Reshaping a nanobody against 5-formyltetrahydrofolate cyclo-ligase

The target, 5-formyltetrahydrofolate cyclo-ligase from an unclassified Leucobacter: MSDLMAAEKALIRARIRNARSEMSEQSRLHAREGFTTQLVALVESLGASRLSCFVPTATEPDVSGFLEWAKAAELDMLFPASRDDGYLDWISPSGSGHRSGKFGIREPLGELLPPGAVEHVDLMLVPAAAADLSGNRLGWGRGYFDRTLEALTHRPPVYAVIFDTEVFDAVPVEPHDAPVQGIVTPKRTLTFSA

The starting nanobody: EVQLVESGGGLVQPGGSLRLSCAASGRTFSSYDMGWYRQAPGKGRELVAGIINSGRYTGYADSVKGRFTISRDNAKNTLYLQMNSLRPEDTAVYYCAFLPFRPYGSTSPLKDYWGQGTLVTVSS

Folding the sequences together gives this model.
Amino acid sequence: MSDLMAAEKALIRARIRNARSEMSEQSRLHAREGFTTQLVALVESLGASRLSCFVPTATEPDVSGFLEWAKAAELDMLFPASRDDGYLDWISPSGSGHRSGKFGIREPLGELLPPGAVEHVDLMLVPAAAADLSGNRLGWGRGYFDRTLEALTHRPPVYAVIFDTEVFDAVPVEPHDAPVQGIVTPKRTLTFSA
Amino acid sequence: EVQLVESGGGLVQPGGSLRLSCAASGRTFSSYDMGWYRQAPGKGRELVAGIINSGRYTGYADSVKGRFTISRDNAKNTLYLQMNSLRPEDTAVYYCAFLPFRPYGSTSPLKDYWGQGTLVTVSS
Repeated sequence: MSDLMAAEKALIRARIRNARSEMSEQSRLHAREGFTTQLVALVESLGASRLSCFVPTATEPDVSGFLEWAKAAELDMLFPASRDDGYLDWISPSGSGHRSGKFGIREPLGELLPPGAVEHVDLMLVPAAAADLSGNRLGWGRGYFDRTLEALTHRPPVYAVIFDTEVFDAVPVEPHDAPVQGIVTPKRTLTFSA
Repeated sequence: EVQLVESGGGLVQPGGSLRLSCAASGRTFSSYDMGWYRQAPGKGRELVAGIINSGRYTGYADSVKGRFTISRDNAKNTLYLQMNSLRPEDTAVYYCAFLPFRPYGSTSPLKDYWGQGTLVTVSS
């Protein structure tokens, strides 16, 4: 792993973590409404019926309004489960229960599927610290999504879900960092040409 | 308008320590993330340490992590770099700078303001 961008990545992550920790409850609620609007529109525009998404932590984008809509629309949803080897398994939920996974992340109860299960979803929604208009994505440094995507033979469309202020002019990238096909923020959805 | 003045460099033996200072002019110092870059002969500048505006979080290049400590005193408009366990490969001119990592469409950054730097030579 190259250390050429390590200081830059660490500082951008620190800036974003600090800004998210300072968001008011009202701002988080407004963002939730915006994410719901944008994500519903994206799913409908793609005709997507099978997706992956994340269960947000307290500081991640609140996609819960979208997840409620997706359940009511009977979309087929997969959620990540972190493995010890740095790859993601995927959970197909059954019922409404959750468990504690690695790093304190909540995981839905349901059938556990191997990393390749995501290969043929219509859309992957991923968390990130930041992204830029070239489709570069800065993750939180654990590499789970990057390793999982690198192992696929067919890569689905990937959209990063971030706040509007987390779209940067440029983010530091290295060869192993997986790009995105688009960005969803509370105010807009950006799709990059292939 | 904006000036950055580095000091504290010198000749030191391997394993030694130095403390660099950067005096910044301007009332906006506390609003910006700051960092220390270094430039060895024949090489480009590299960011070795950075600190956010409040001082709460820092980031380091892998080559200096555990040996260098960045800090700031916003009341004095001063940035510091404590360098311990110095090695010959740390020999470089060290510069402080405002960091350019900004959201798309944000107001103009204070990029491209460089001082003369301070030379650190680590040699037995």

The site combines a target helix, running from A6 to E22, with nearby loops carrying L133 and V167 through P172. The nanobody's D33 forms a salt bridge with target R15, and its framework L47 rests against target A7 and E8. CDR2 lies along the helix, while CDR3 reaches both helix and loops.

All structures and outcomes here are computed predictions about the interface, not measurements. Replacements are always in the nanobody, which is numbered sequentially.

Problem: Trial 1 makes F101Y and Y104V in CDR3. F101 touches target E8 and I12, while Y104 meets target L133, V167 and F168. Keep or toss, binding-wise?

Solution: Keep; predicted binding improves, making this the running best. Y101 adds target A170, V171 and P172, spanning helix and loop. V104 retains the old contacts, including a backbone hydrogen bond to V167, and adds D169. The broader coverage probably helps, though neither replacement is tested alone.

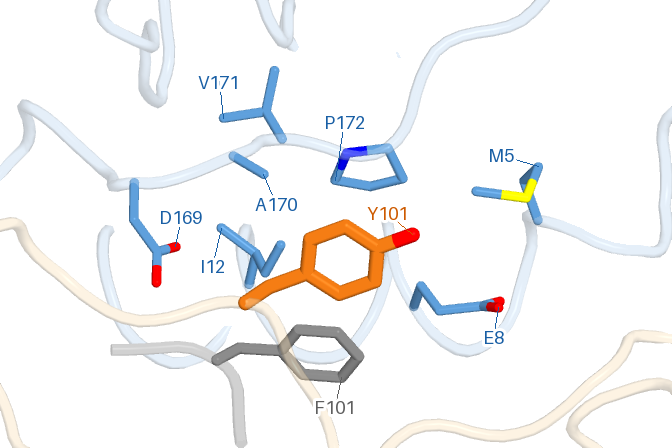
F101Y near target E8, I12 and A170 to P172, with the old side chain gray, the new one orange and target residues blue. Here and below, any dashes link polar atoms that lie close in one sampled model; only those that persist from model to model count as bonds in the text.

Problem: Trial 2 makes I52R and T58L in CDR2. I52 sits against target L11 and R15, and T58 grazes L11. How is the thermodynamic favourability of binding affected?

Solution: It is predicted to fall sharply, and the nanobody has no reliable placement. A long, positive arginine beside target R15 may bring both crowding and repulsion.

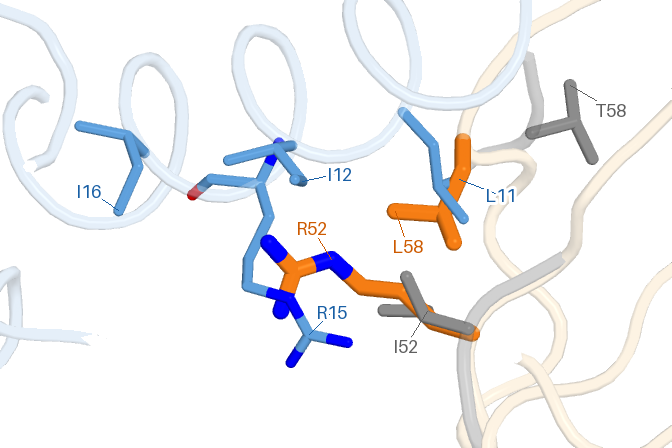
I52R and T58L overlaid on the earlier pose, near target L11 and R15.

Problem: Trial 3 makes G50S and Y57R. G50 skims target L11, while Y57 lies against target A14 and hydrogen-bonds to N18. Is the pair favourable or unfavourable for binding?

Solution: Strongly unfavourable, by prediction, with no dependable binding arrangement. Again a positive charge arrives near target R15, though serine may also need room that glycine does not.

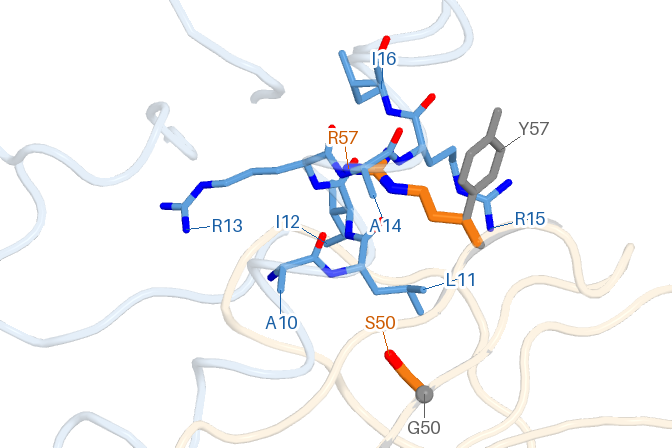
Y57R and G50S overlaid on the earlier pose, near target L11, A14 and R15.

Problem: Trial 4 makes Y57Q and V104T. Y57 contacts target A14 and N18, and V104 meets target L133 and V167 to D169. Does this variant show enhanced affinity over the running best?

Solution: No, predicted affinity is greatly diminished and the pose is uncertain. Threonine resembles valine in shape, but its hydroxyl may suit this greasy patch poorly. Glutamine could also contribute.

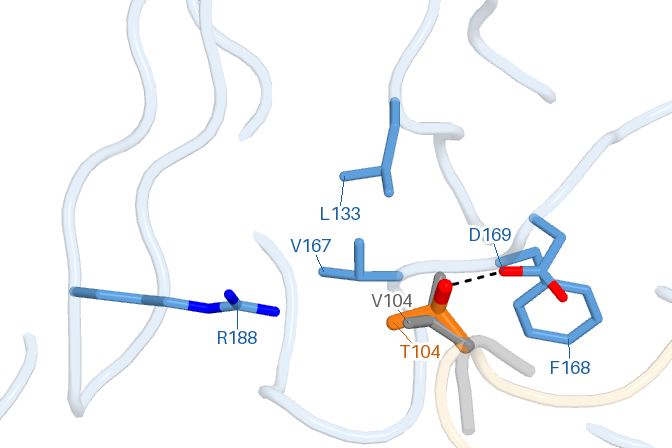
V104T beside target L133, V167 and F168.

Problem: Trial 5 makes I52S, Y57D and V104L. I52 touches target L11 and R15, Y57 touches A14 and N18, and V104 sits at the L133 and V167 patch. Is this variant worth synthesizing for tighter binding?

Solution: Yes, likely worth it: predicted binding improves, and all three replacements carry forward. S52 only brushes target L11 and R15. D57 contacts A14 and R15 and still hydrogen-bonds to N18. L104 keeps L133, V167 and the backbone bond, but loses F168 and D169. A negative charge near R15, with a small neighbour leaving room, is a plausible but unisolated cause.

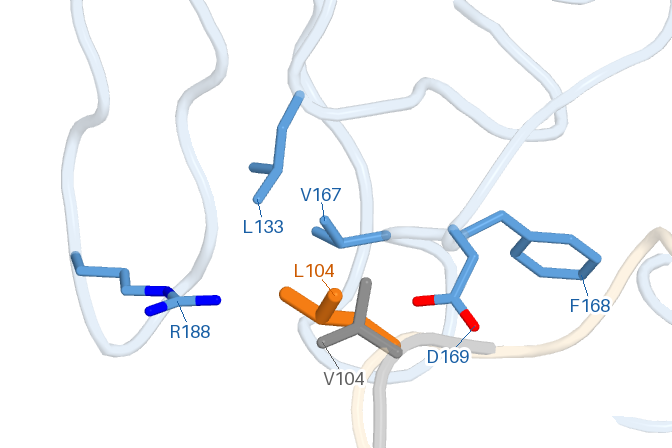
V104L beside target L133, V167 and F168.

Problem: Trial 6 makes G50W, N53Q and Y101V. G50 lies close to target L11, N53 hydrogen-bonds to target R15, and Y101 spans helix and loop. Keep or toss?

Solution: Toss; predicted binding worsens greatly, and no trustworthy complex emerges. Tryptophan may crowd the helix, glutamine may misplace the hydrogen bond, and valine is probably too short to span the gap.

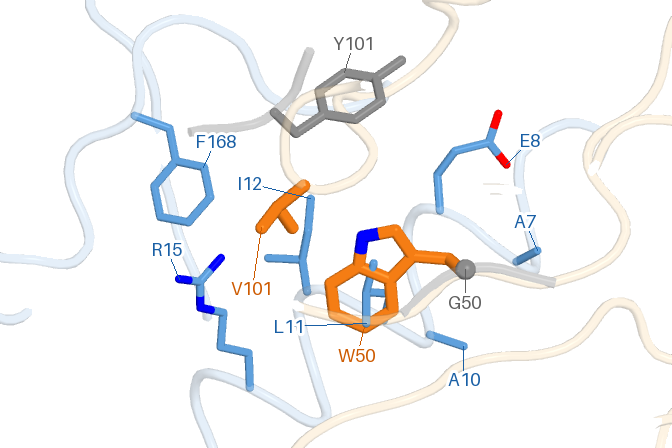
Y101V and G50W overlaid on the earlier pose, near target E8, L11 and I12.

Problem: Trial 7 makes Y101F and P103T. Y101 contacts target E8, I12 and A170 to P172, and P103 leans on target F168. What happens to the favourability of binding?

Solution: It drops steeply in the prediction. F101 now merely grazes target R15, and T103 has only faint contact with V167 to D169. Phenylalanine occupies the helix site in the starting design, so losing proline's rigidity may be what displaces CDR3.

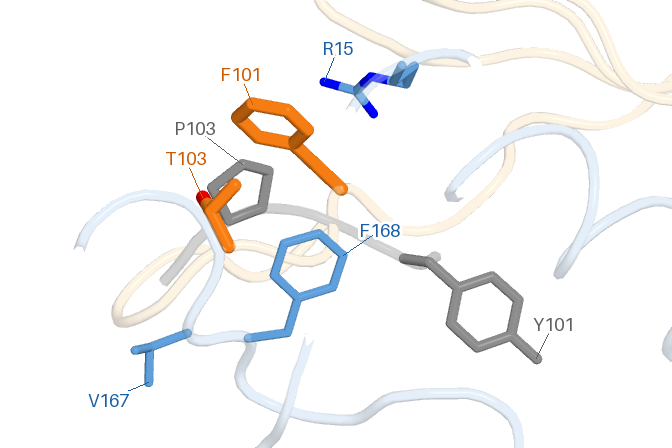
Y101F and P103T near target R15, V167 and F168, with the old binder overlaid on the new pose.

Problem: Trial 8 makes R102I and L104F. Their backbones hydrogen-bond to target D169 and V167, respectively, and L104 also touches target L133. Favourable or unfavourable?

Solution: Very unfavourable, as modelled, leaving the docking unresolved. Branched isoleucine might disturb the backbone pairing. Ring size alone is a weak explanation at 104, since tyrosine fits there at the start.

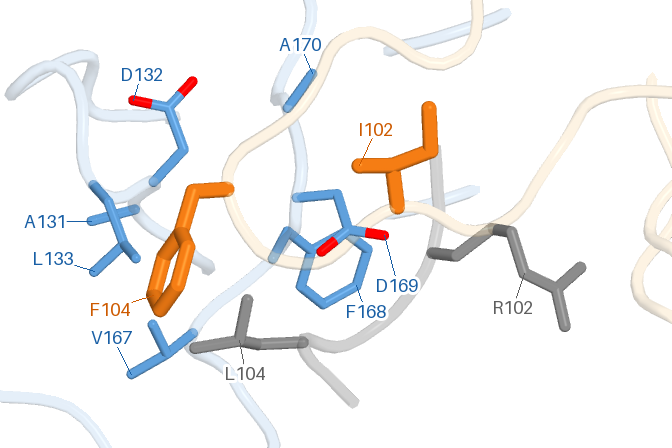
L104F and R102I overlaid on the earlier pose, near target L133 and V167 to A170.

Problem: Trial 9 makes Y101W and R102Q. Y101 bridges target I12 and P172, and R102 pairs its backbone with target D169. Is affinity enhanced over the running best?

Solution: No, it is predicted to be diminished. W101 keeps tyrosine's contacts and adds target M5, but Q102 loses the backbone bond and only skims F168 and D169. The extra surface apparently fails to compensate for the looser pairing.

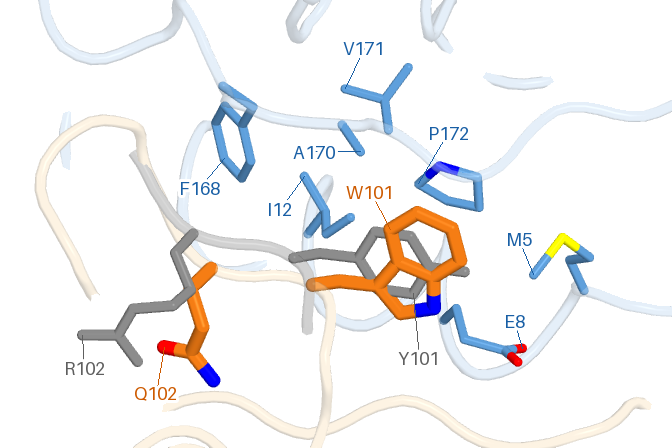
Y101W and R102Q near target M5, I12, F168 and P172.

Problem: Trial 10 makes G50D and G105F. G50 grazes target L11, and G105 has no consistent target contact. Is this one worth synthesizing?

Solution: No, it is expected to bind far worse, and its placement is unreliable. Aspartate may bury a charge against L11, while phenylalanine could restrict a turn that relies on glycine.

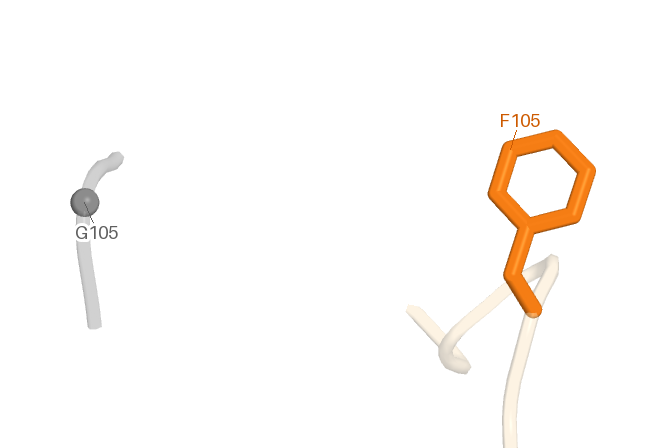
G105F overlaid on the earlier pose, with no target residue close enough to draw.

Problem: Trial 11 makes S52N and L104I. S52 lightly touches target L11 and R15, and L104 nestles against target L133 and V167. Keep or toss?

Solution: Toss; predicted binding is much weaker, with no settled pose. The contacts do not explain this, since both positions accommodate similar or larger residues in earlier designs.

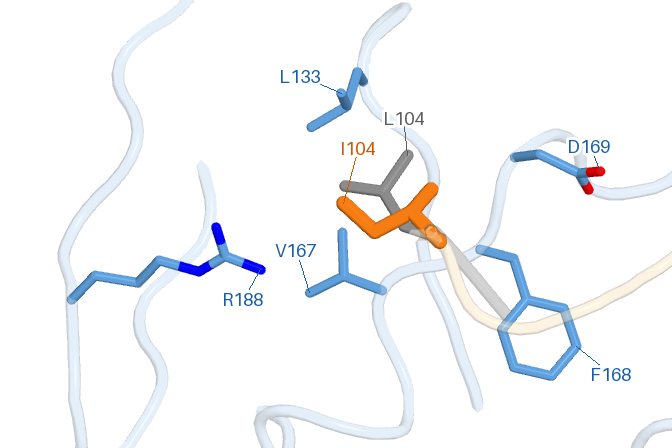
L104I beside target L133, V167 and F168.

Problem: Trial 12 makes P100E and P103T. P100 makes no lasting target contact, and P103 rests on target F168. How does the favourability of binding change?

Solution: The computed favourability goes far down, and the complex is poorly defined. Removing both prolines probably loosens CDR3, echoing the earlier loss with P103T.

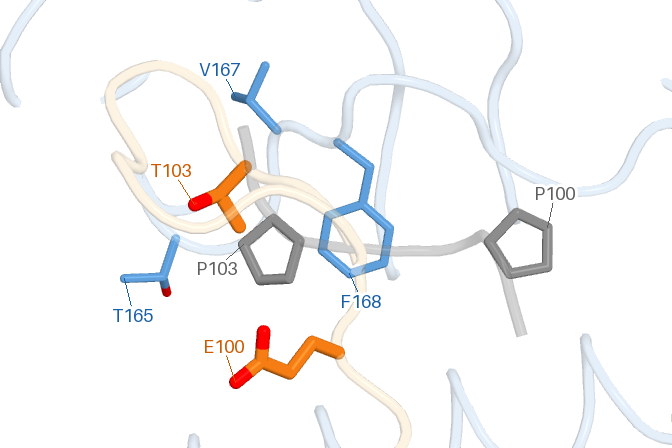
P103T and P100E near target T165, V167 and F168.

Problem: Trial 13 makes S52A and Y101P. S52 brushes target L11 and R15, while Y101 lies between target I12 and P172. Favourable or unfavourable?

Solution: Highly unfavourable in the model, which finds no convincing fit. Proline removes the aromatic ring and constrains the backbone next to P100, a likelier cause than serine's lost hydroxyl.

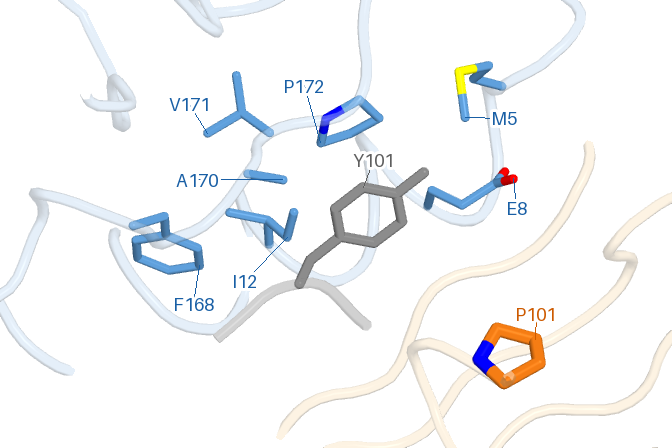
Y101P overlaid on the earlier pose, near target E8, I12 and P172.

Problem: Trial 14 makes R56Y and Y101F. R56 forms a salt bridge with target E22, and Y101 touches target E8, I12 and A170 to P172. Does affinity rise above the running best?

Solution: No, predicted affinity falls a long way. F101 keeps those contacts and adds target M5, and L104 gains target F168, but Y56 has no stable partner. The lost salt bridge is the leading suspect, although tyrosine's hydroxyl at 101 may matter too.

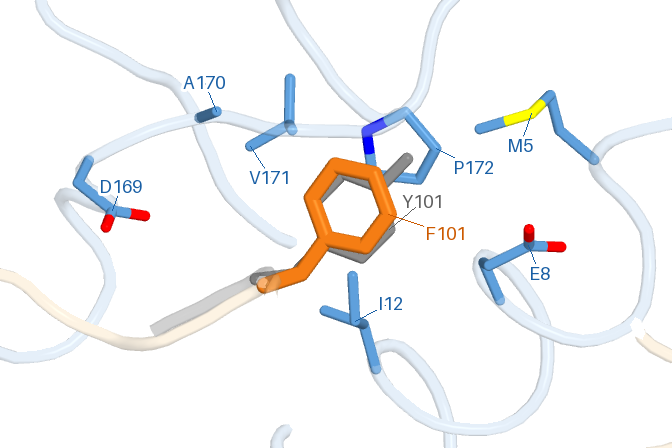
Y101F near target M5, E8, I12 and P172.

Problem: Trial 15 makes G50Y and Y101L. G50 skims target L11, and Y101 links the target's helix and loop. Is this variant worth making?

Solution: No, it is predicted to bind much worse and lacks a credible pose. Every replacement of G50 accompanies a large loss, as does every nonaromatic residue at 101, so either could be responsible.

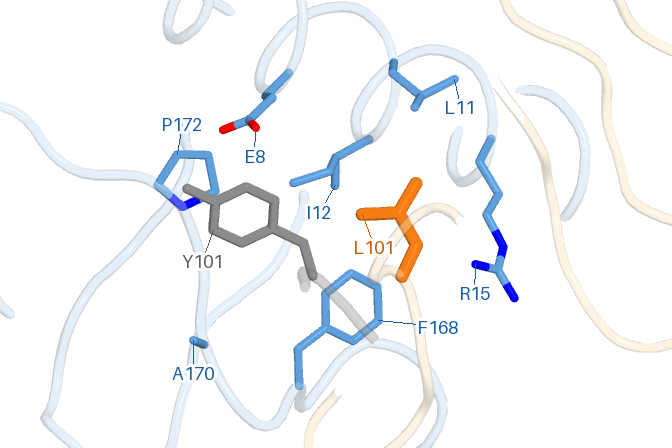
Y101L near target E8, I12, A170 and P172.

Problem: Trial 16 makes T58F and L110P. T58 lightly contacts target A10, L11 and A14, while L110 has no regular target contact. Keep or toss?

Solution: Keep; predicted binding improves, and this becomes the running best. F58 touches the same residues just as lightly, and P110 stays off the target. The contacts do not explain the gain, though proline might help hold CDR3 in shape.

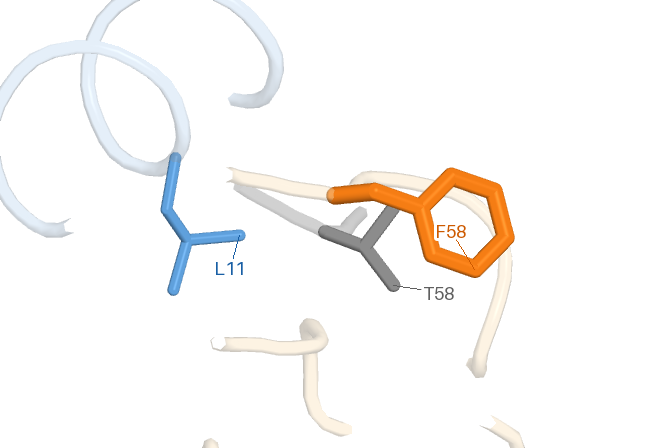
T58F beside target L11.

The overall best comes from trial 16 and carries I52S, Y57D, T58F, F101Y, V104L and L110P along the way, leaving leucine in place of the original Y104. Its interface is confidently modelled, and its predicted binding is far better than the start's.

The final sequence: EVQLVESGGGLVQPGGSLRLSCAASGRTFSSYDMGWYRQAPGKGRELVAGISNSGRDFGYADSVKGRFTISRDNAKNTLYLQMNSLRPEDTAVYYCAFLPYRPLGSTSPPKDYWGQGTLVTVSS

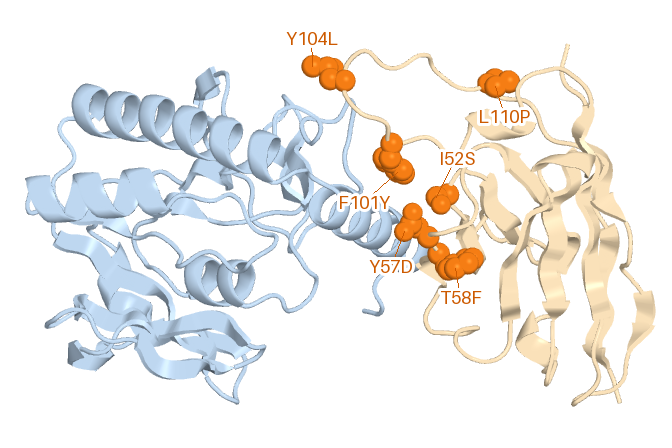
The final complex, with the target pale blue, the nanobody pale orange and side chains that differ from the start as orange spheres.

Along the target's helix, the predictions favour complementary charges: nanobody D33 and D57 around target R15, and nanobody R56 opposite target E22. Nanobody L47 covers target A7 and E8, and a small serine at 52 suits the design that carries D57.

At the target's loops, they favour an aromatic residue at nanobody position 101, preferably tyrosine, reaching from target I12 to P172. Nanobody R102 pairs its backbone with target D169, P103 rests on target F168, and L104 supplies a hydrophobic side chain for target L133 and V167 while bonding to the V167 backbone.

The predictions discourage arginine at nanobody positions 52 and 57, any side chain at G50, nonaromatic residues at 101, and giving up R56 or P103. Because every trial combines replacements, these preferences for individual positions remain inferences.